The starting design was a 72-residue helical minibinder directed at 6,7-dimethyl-8-ribityllumazine synthase from Legionellales, an enzyme of riboflavin biosynthesis. All structures and binding effects described here come from computation, not from experiment.

Target sequence: MQNTALTTENTSPVESFPVAIIVGVFNREITQTLQEGTIAQLVARGFNRQDISVYEVPGAVEIPLVAKRLAMTGSAKSVITLGSVIRGDTSHYDLVCDLVSQGCMQVSLEYNIPVIFGVLTTENEEQAWDRLGGKHGHKGVEVANAAISMHQLLNQLPK

Starting binder sequence: QKDFTLEDLIKEFKKLIKKLEKKEKKSGSKGKRKYYKHRVEIYRNLLKKLKNVSEEQADRLAEYIKEVLEKD

Modelled complex:
Amino acid sequence: MQNTALTTENTSPVESFPVAIIVGVFNREITQTLQEGTIAQLVARGFNRQDISVYEVPGAVEIPLVAKRLAMTGSAKSVITLGSVIRGDTSHYDLVCDLVSQGCMQVSLEYNIPVIFGVLTTENEEQAWDRLGGKHGHKGVEVANAAISMHQLLNQLPK
Amino acid sequence: QKDFTLEDLIKEFKKLIKKLEKKEKKSGSKGKRKYYKHRVEIYRNLLKKLKNVSEEQADRLAEYIKEVLEKD
């Protein structure tokens, strides 16, 4: 399924399952665009709106804690994390990116569920927008498709 | 097959898209122009998908479109 997250042609229906979206509100115009693309793609793939839960957090660094709580409860079968971290918005850009990515990875591995990393980590705002449509595709669509693919893959793997 | 409710939602969604296109052209801020441009692109792709999906998928897309229209 190479690059299917980036094509408008991936409308193959799938059986809906509980998915949680955790979205940082820092850089809200960007993260709202991420969220809209993600939800639009999930619904296009056949998700019931009731299966899509959205949780807002102040910023990207708060994402792993919420992902952990959701994974612990078993209420979501995939977790999609959305955010925007732009170099220059914080003097600790590298630290923030590392904390968020490693925290999400730890949750995914500890609780054996997909935690899809949809946090944009860019040098500037223009690069973030370049990930939200046009020639590079839409990151929100990409992570929606990844959440589906990883859920399906884990269900197929030996237990 | 035409669904009267779906057809009405598509008509309203197209009006929203045109409104967003006008906001893009009138915005002085590069960030706001990009925001409106990307929203237009998302919504045009949703309309395109409505013509290429099953009735069940189209119904679920219609529910989402209704939610979008209620927020704006």
């Amino acid at each position: 399924m190479q690059n299917t997250a980036l094509t408008t042609e991936n409308t193959s229906p799938v059986e809906s399952f509980p998915v949680a979206i955790i979205v940082g509100v820092f850089n809200r115009e960007i993260t709202q665009t991420l969220q809209e693309g993600t939800i639009a793609q999930l619904v296009a793939r056949g998700f019931n709106r009731q299966d899509i839960s959205v949780y807002e957090v102040p910023g990207a660094v708060e994402i792993p804690l919420v992902a952990k709580r959701l994974a612990m409860t078993g209420s979501a079968k995939s977790v999609i994390t959305l955010g925007s971290v732009i170099r220059g918005d914080t003097s600790h850009y590298d630290l923030v990116c590392d904390l968020v990515s490693q925290g999400c990875m730890q949750v995914s591995l500890e609780y054996n569920i997909p935690v899809i990393f949809g946090v944009l980590t860019t040098e500037n705002e223009e690069q973030a927008w370049d990930r939200l449509g046009g020639k590079h595709g839409h990151k929100g669509v990409e992570v929606a498709n990844a959440a589906i693919s990883m859920h399906q893959l884990l269900n197929q793997l030996p237990k | 097959q035409k669904d009267f409710t779906l057809e009405d939602l598509i008509k309203e969604f197209k009006k929203l898209i045109k409104k967003l296109e006008k906001k893009e052209k009138k915005s002085g801020s590069k960030g706001k122009r990009k925001y409106y441009k990307h929203r237009v692109e998302i919504y045009r792709n949703l309309l395109k998908k409505l013509k290429n999906v099953s009735e069940e998928q189209a119904d679920r897309l219609a529910e989402y479109i209704k939610e979008v229209l209620e927020k704006d």

The binder presented its second and third helices to the target. On helix 2, K34 lay against target W129, Y35 met target E29 and Q32, and R39 formed a salt bridge with target E36. On helix 3, L61 and Y64 covered a hydrophobic patch made of target I39, A40, V43 and A44, flanked by polar contacts from binder Q57, R60 and E67. Each candidate was compared with the baseline, meaning the best design up to that point.

The first candidate, K49A, shortened a helix 2 lysine that hydrogen-bonded to target Q41. Predicted affinity increased, and the mutation entered the baseline. The alanine only grazed target T11, so new contacts hardly explain the gain. Possibly the hydrogen bond was worth less than the cost of restraining a flexible lysine.

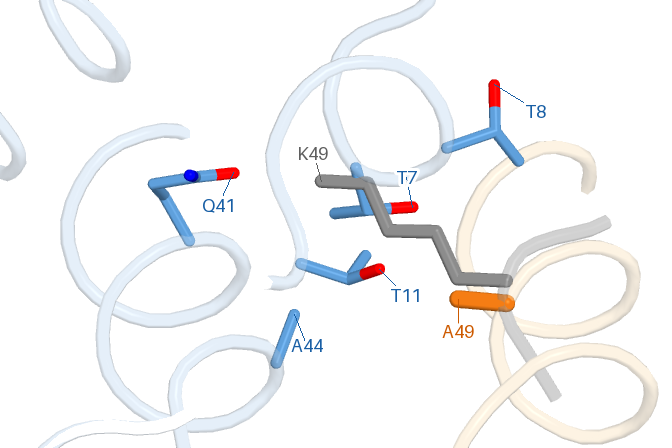
K49A, with the old side chain in gray, the new one in orange, and target residues including T11 and Q41 in blue. The close-ups each come from a single predicted structure, whose polar contacts are dashed; the text counts only contacts that most of the models share.

Q57N altered a helix 3 glutamine that hydrogen-bonded to the backbone of target T11 and A44 and rested on target P13. This candidate scored far below the baseline. No reliable binding pose emerged. Asparagine keeps the amide but is one methylene shorter, probably too short to bridge the two backbone sites.

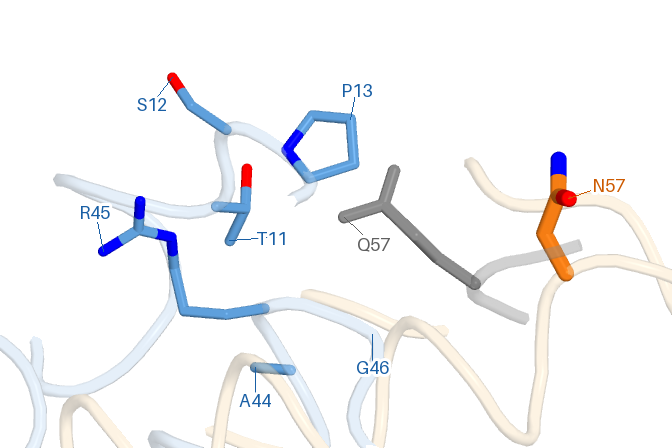
Q57N laid onto the earlier design's pose, near target T11, P13 and A44.

R39A removed the helix 2 arginine that lay along target E36 and paired with its charge. Predicted affinity fell sharply, and the binder could not be placed with confidence. Alanine offers neither the charge nor the reach, which suggests that this salt bridge was an anchor.

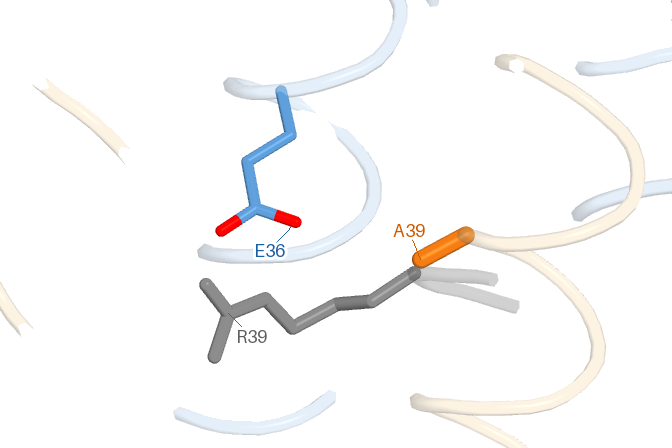
R39A beside target E36.

H38S replaced a helix 2 histidine that touched target T33 and W129 and hydrogen-bonded to the backbone of target L132. The candidate was predicted to bind more tightly and became the baseline. Serine kept the backbone bond, and binder K34 gained a salt bridge with target D130. A small hydroxyl may have supplied the useful interaction with less crowding than the ring.

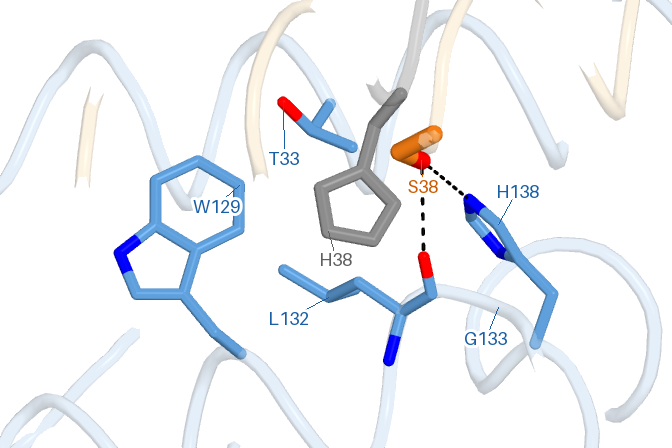
H38S among target T33, W129 and L132.

Further along helix 2, I42L changed a residue that sat against target G37 and H138. It scored above the baseline and was carried forward. Leucine contacted target E36, G37 and A40, while binder N45 picked up target L6. Leucine branches farther from the backbone and favors helices, either of which could have improved the fit against the surface around G37.

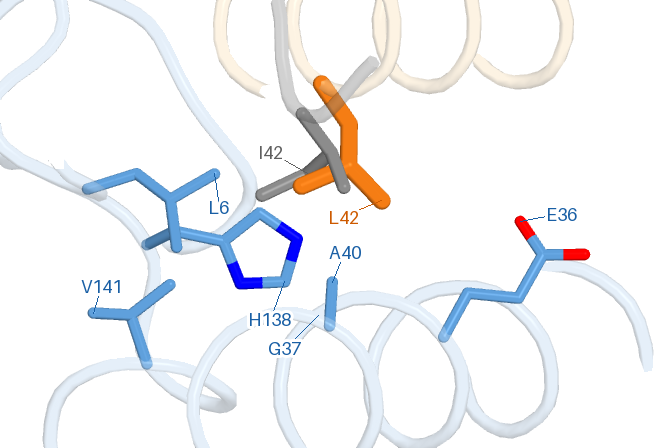
I42L with target E36, G37, A40 and H138.

E41G/N45D changed two helix 2 positions together. Binder E41 had touched target G133 and hydrogen-bonded to the backbone of G134, and binder N45 had rested on target L6. The pair was expected to help, and both mutations were kept. The glycine made no persistent contact, and the aspartate lay against target T8. Binder S38, R39 and L42 gained packing on target W129, E36 and H138, respectively, while binder Y35 lost its bond to target Q32 and binder L42 and L46 left target A40. The helix seems to have resettled, but neither mutation can be credited alone.

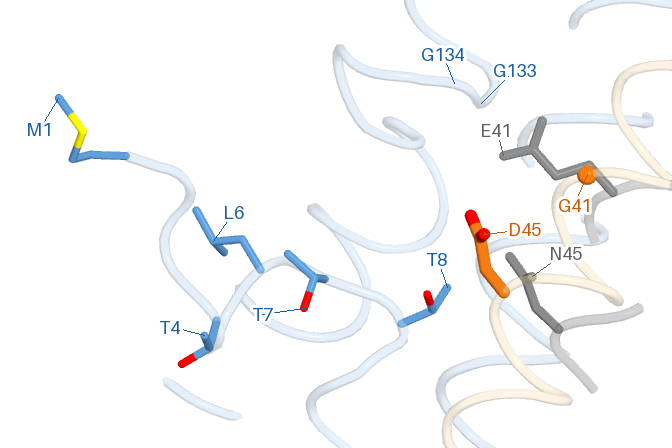
E41G/N45D with target L6, T8, G133 and G134.

Y43R exchanged a helix 2 tyrosine that both packed against target E36 and hydrogen-bonded to it. The candidate was predicted to bind much more weakly, and its placement was uncertain. Although arginine could in principle pair with glutamate, the site probably needed a hydroxyl held in position by a rigid ring. A second positive charge near binder R39 may also have been unfavorable.

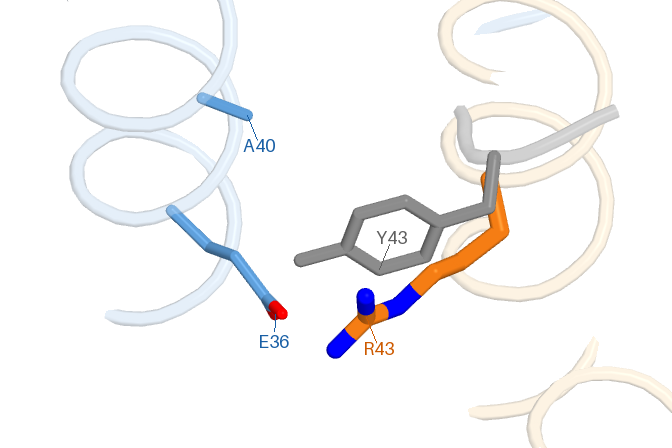
Y43R laid onto the earlier design's pose, beside target E36 and A40.

On helix 3, R60H replaced an arginine that hydrogen-bonded to the backbone of target G46 and both bonded to and lay against target N48. Predicted affinity decreased greatly. Histidine kept the N48 contacts but missed G46. Binder L46 regained target A40, whereas binder S38 lost its packing on target W129, and binder R39 and Y43 lost theirs on target E36. Arginine's length and multiple donors were likely needed to hold both sites on the target loop.

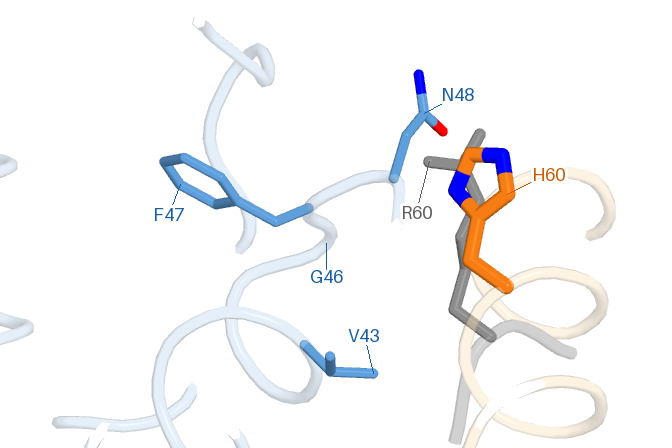
R60H with target G46 and N48.

S38R put a long, charged side chain where serine touched target W129 and bonded to the backbone of target L132. It was expected to hurt badly, and no dependable pose was found. Together with the earlier gain from histidine to serine, this suggests a site with little room.

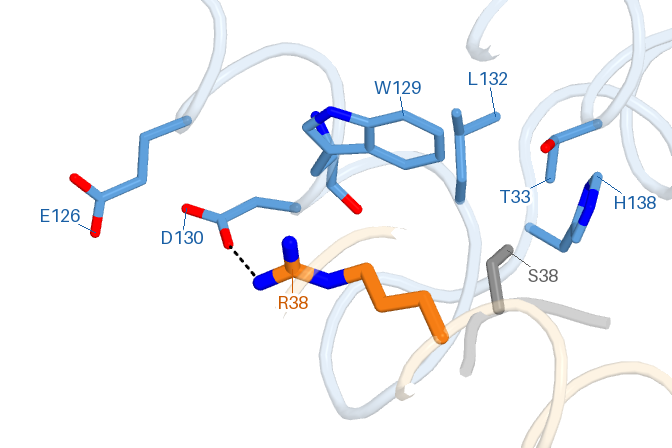
S38R near target T33, W129 and L132.

Y43F removed only the hydroxyl from the tyrosine that bonded to and packed on target E36. The candidate scored far below the baseline. Phenylalanine held no steady contact with the target. Helix 2 contacts also shifted, with binder D45 and L46 leaving target T8 and binder L42 trading target H138 for A40. Since neither the ring alone nor arginine's donors had sufficed, the site appeared to need ring and hydroxyl together.

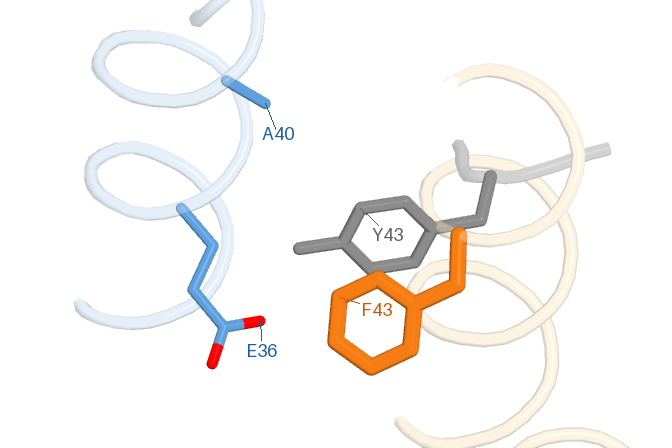
Y43F beside target E36 and A40.

V68A trimmed a helix 3 valine that only brushed target E36. Predicted affinity dropped steeply, and the complex had no trustworthy pose. So slight a contact does not explain the result, though valine may have supported the packing between the binder's own helices.

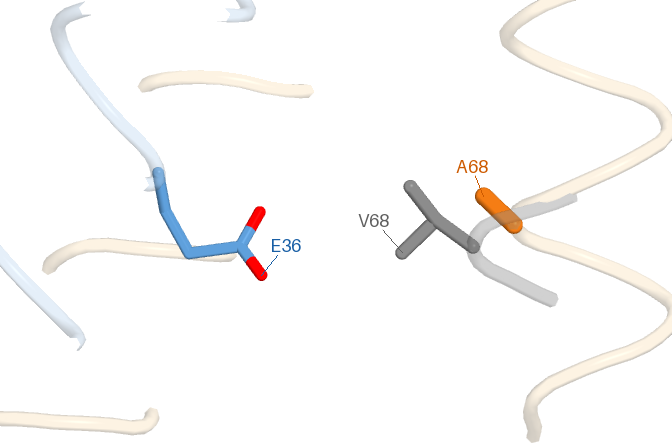
V68A near target E36.

K34M substituted an uncharged chain of similar length for the helix 2 lysine lying on target W129. This candidate was predicted to bind more weakly. Methionine still lay on W129, and binder Y35 and L42 regained target Q32 and A40. However, binder R39 and Y43 lost their packing on target E36, and L42 left target H138. Lysine's charge may have mattered beside the tryptophan ring and the acidic target residues E126 and D130.

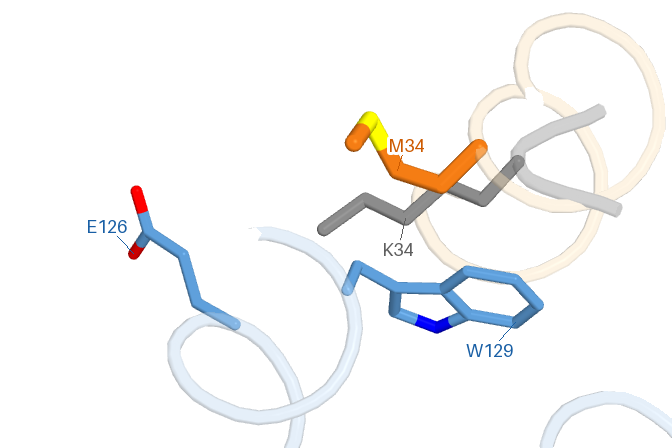
K34M with target E126 and W129.

K34Y offered an aromatic ring in place of the same lysine on target W129. A large decrease in predicted affinity followed. Tyrosine touched both target E126 and W129, and binder R60 added packing on target G46, so more contact did not mean a better design. As with methionine, the missing charge is a plausible cause, perhaps compounded here by bulk.

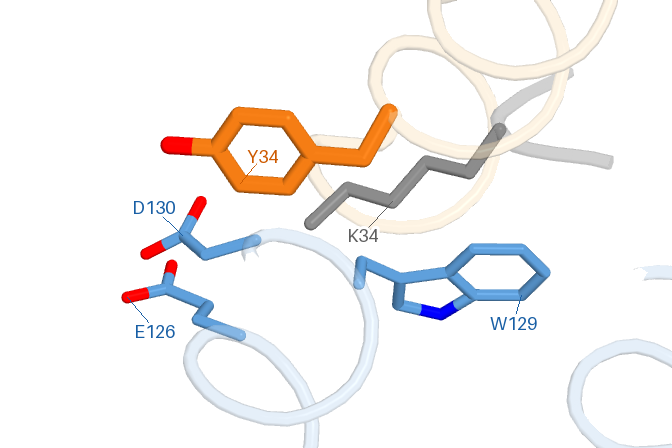
K34Y with target E126, W129 and D130.

Q57F placed a hydrophobic ring at the glutamine that linked the backbones of target T11 and A44 beside P13. It was expected to hurt severely, and the binding geometry became uncertain. Phenylalanine cannot make those hydrogen bonds. Taken with the asparagine result, this suggests that both the amide and its reach mattered.

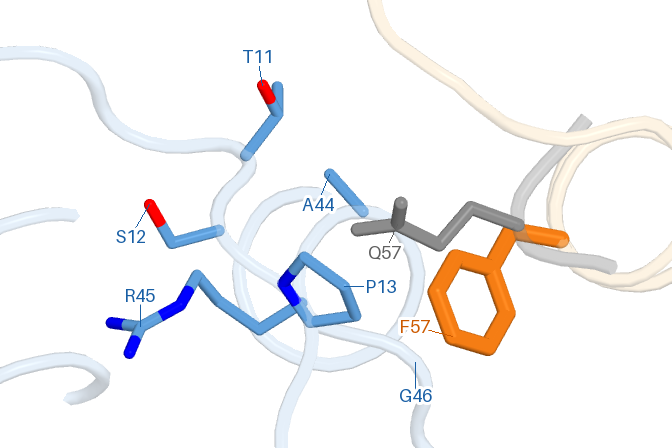
Q57F near target T11, P13 and A44.

E67Q neutralized the helix 3 glutamate that formed a salt bridge with target R49. The candidate scored well below the baseline, a large loss, and gave no convincing pose. Glutamine is nearly the same size and shape, so the negative charge was probably what counted.

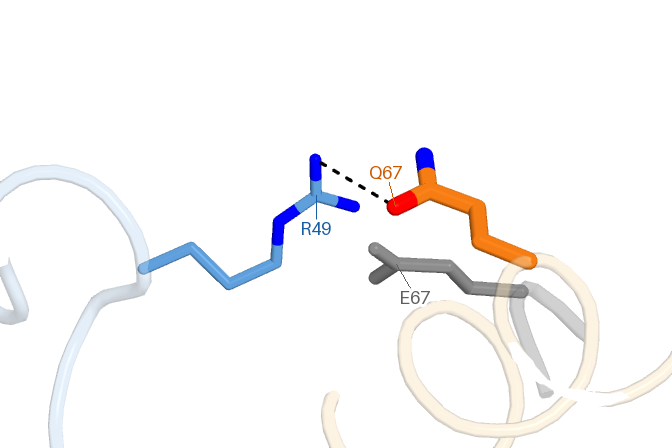
E67Q beside target R49.

S38R/R60K changed both the serine contacting target W129 and L132 and the arginine bonded to target G46 and N48. The pair was predicted to bind far more weakly, with no reliable placement. S38R had already caused a large predicted loss alone, so this result says little about lysine at binder position 60.

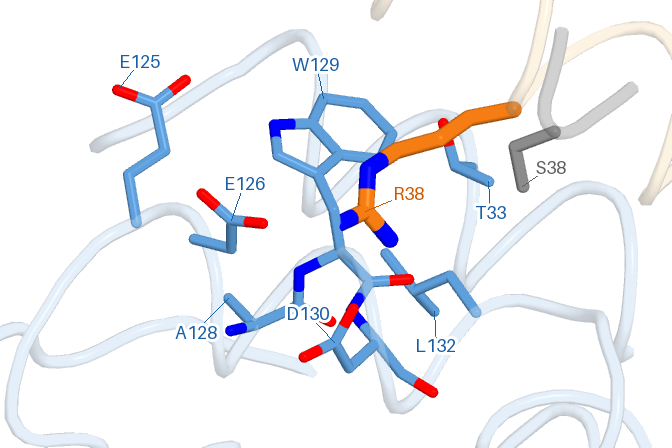
The S38R mutation of S38R/R60K, laid onto the earlier design's pose near target T33, W129 and L132.

The best design overall carried H38S/E41G/I42L/N45D/K49A, all on helix 2. It scored far above the starting design, and its interface was predicted with confidence.

Final binder sequence: QKDFTLEDLIKEFKKLIKKLEKKEKKSGSKGKRKYYKSRVGLYRDLLKALKNVSEEQADRLAEYIKEVLEKD

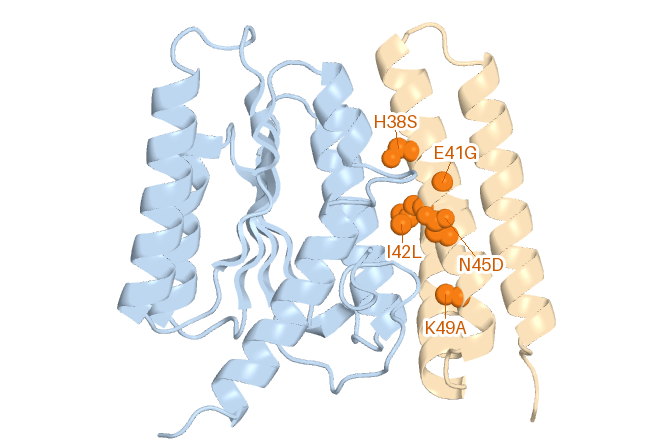
The final complex, with the target in pale blue, the binder in pale orange, and side chains that differ from the start as orange spheres.

For this target, the predictions favored a precise set of polar partners around a hydrophobic patch. Target E36 was best served by arginine at binder position 39 and tyrosine at 43, and target R49 by a negative charge at 67. The backbones of target T11 and A44 called for glutamine at binder position 57, and target G46 and N48 for arginine at 60. Binder L61 and Y64 covered the patch from target I39 to A44 in both the starting and final designs, although neither was varied.

Near target W129, the predictions favored lysine at binder position 34 and a small hydrogen-bonding residue at 38. Elsewhere on the binder they favored leucine at 42, alanine at 49, valine at 68, and G41 with D45 as a pair. They argued against bulk at 38, uncharged replacements at 34, 39 or 67, shorter side chains at 57 or 60, a hydrophobic ring at 57, and loss of either the ring or the hydroxyl at 43.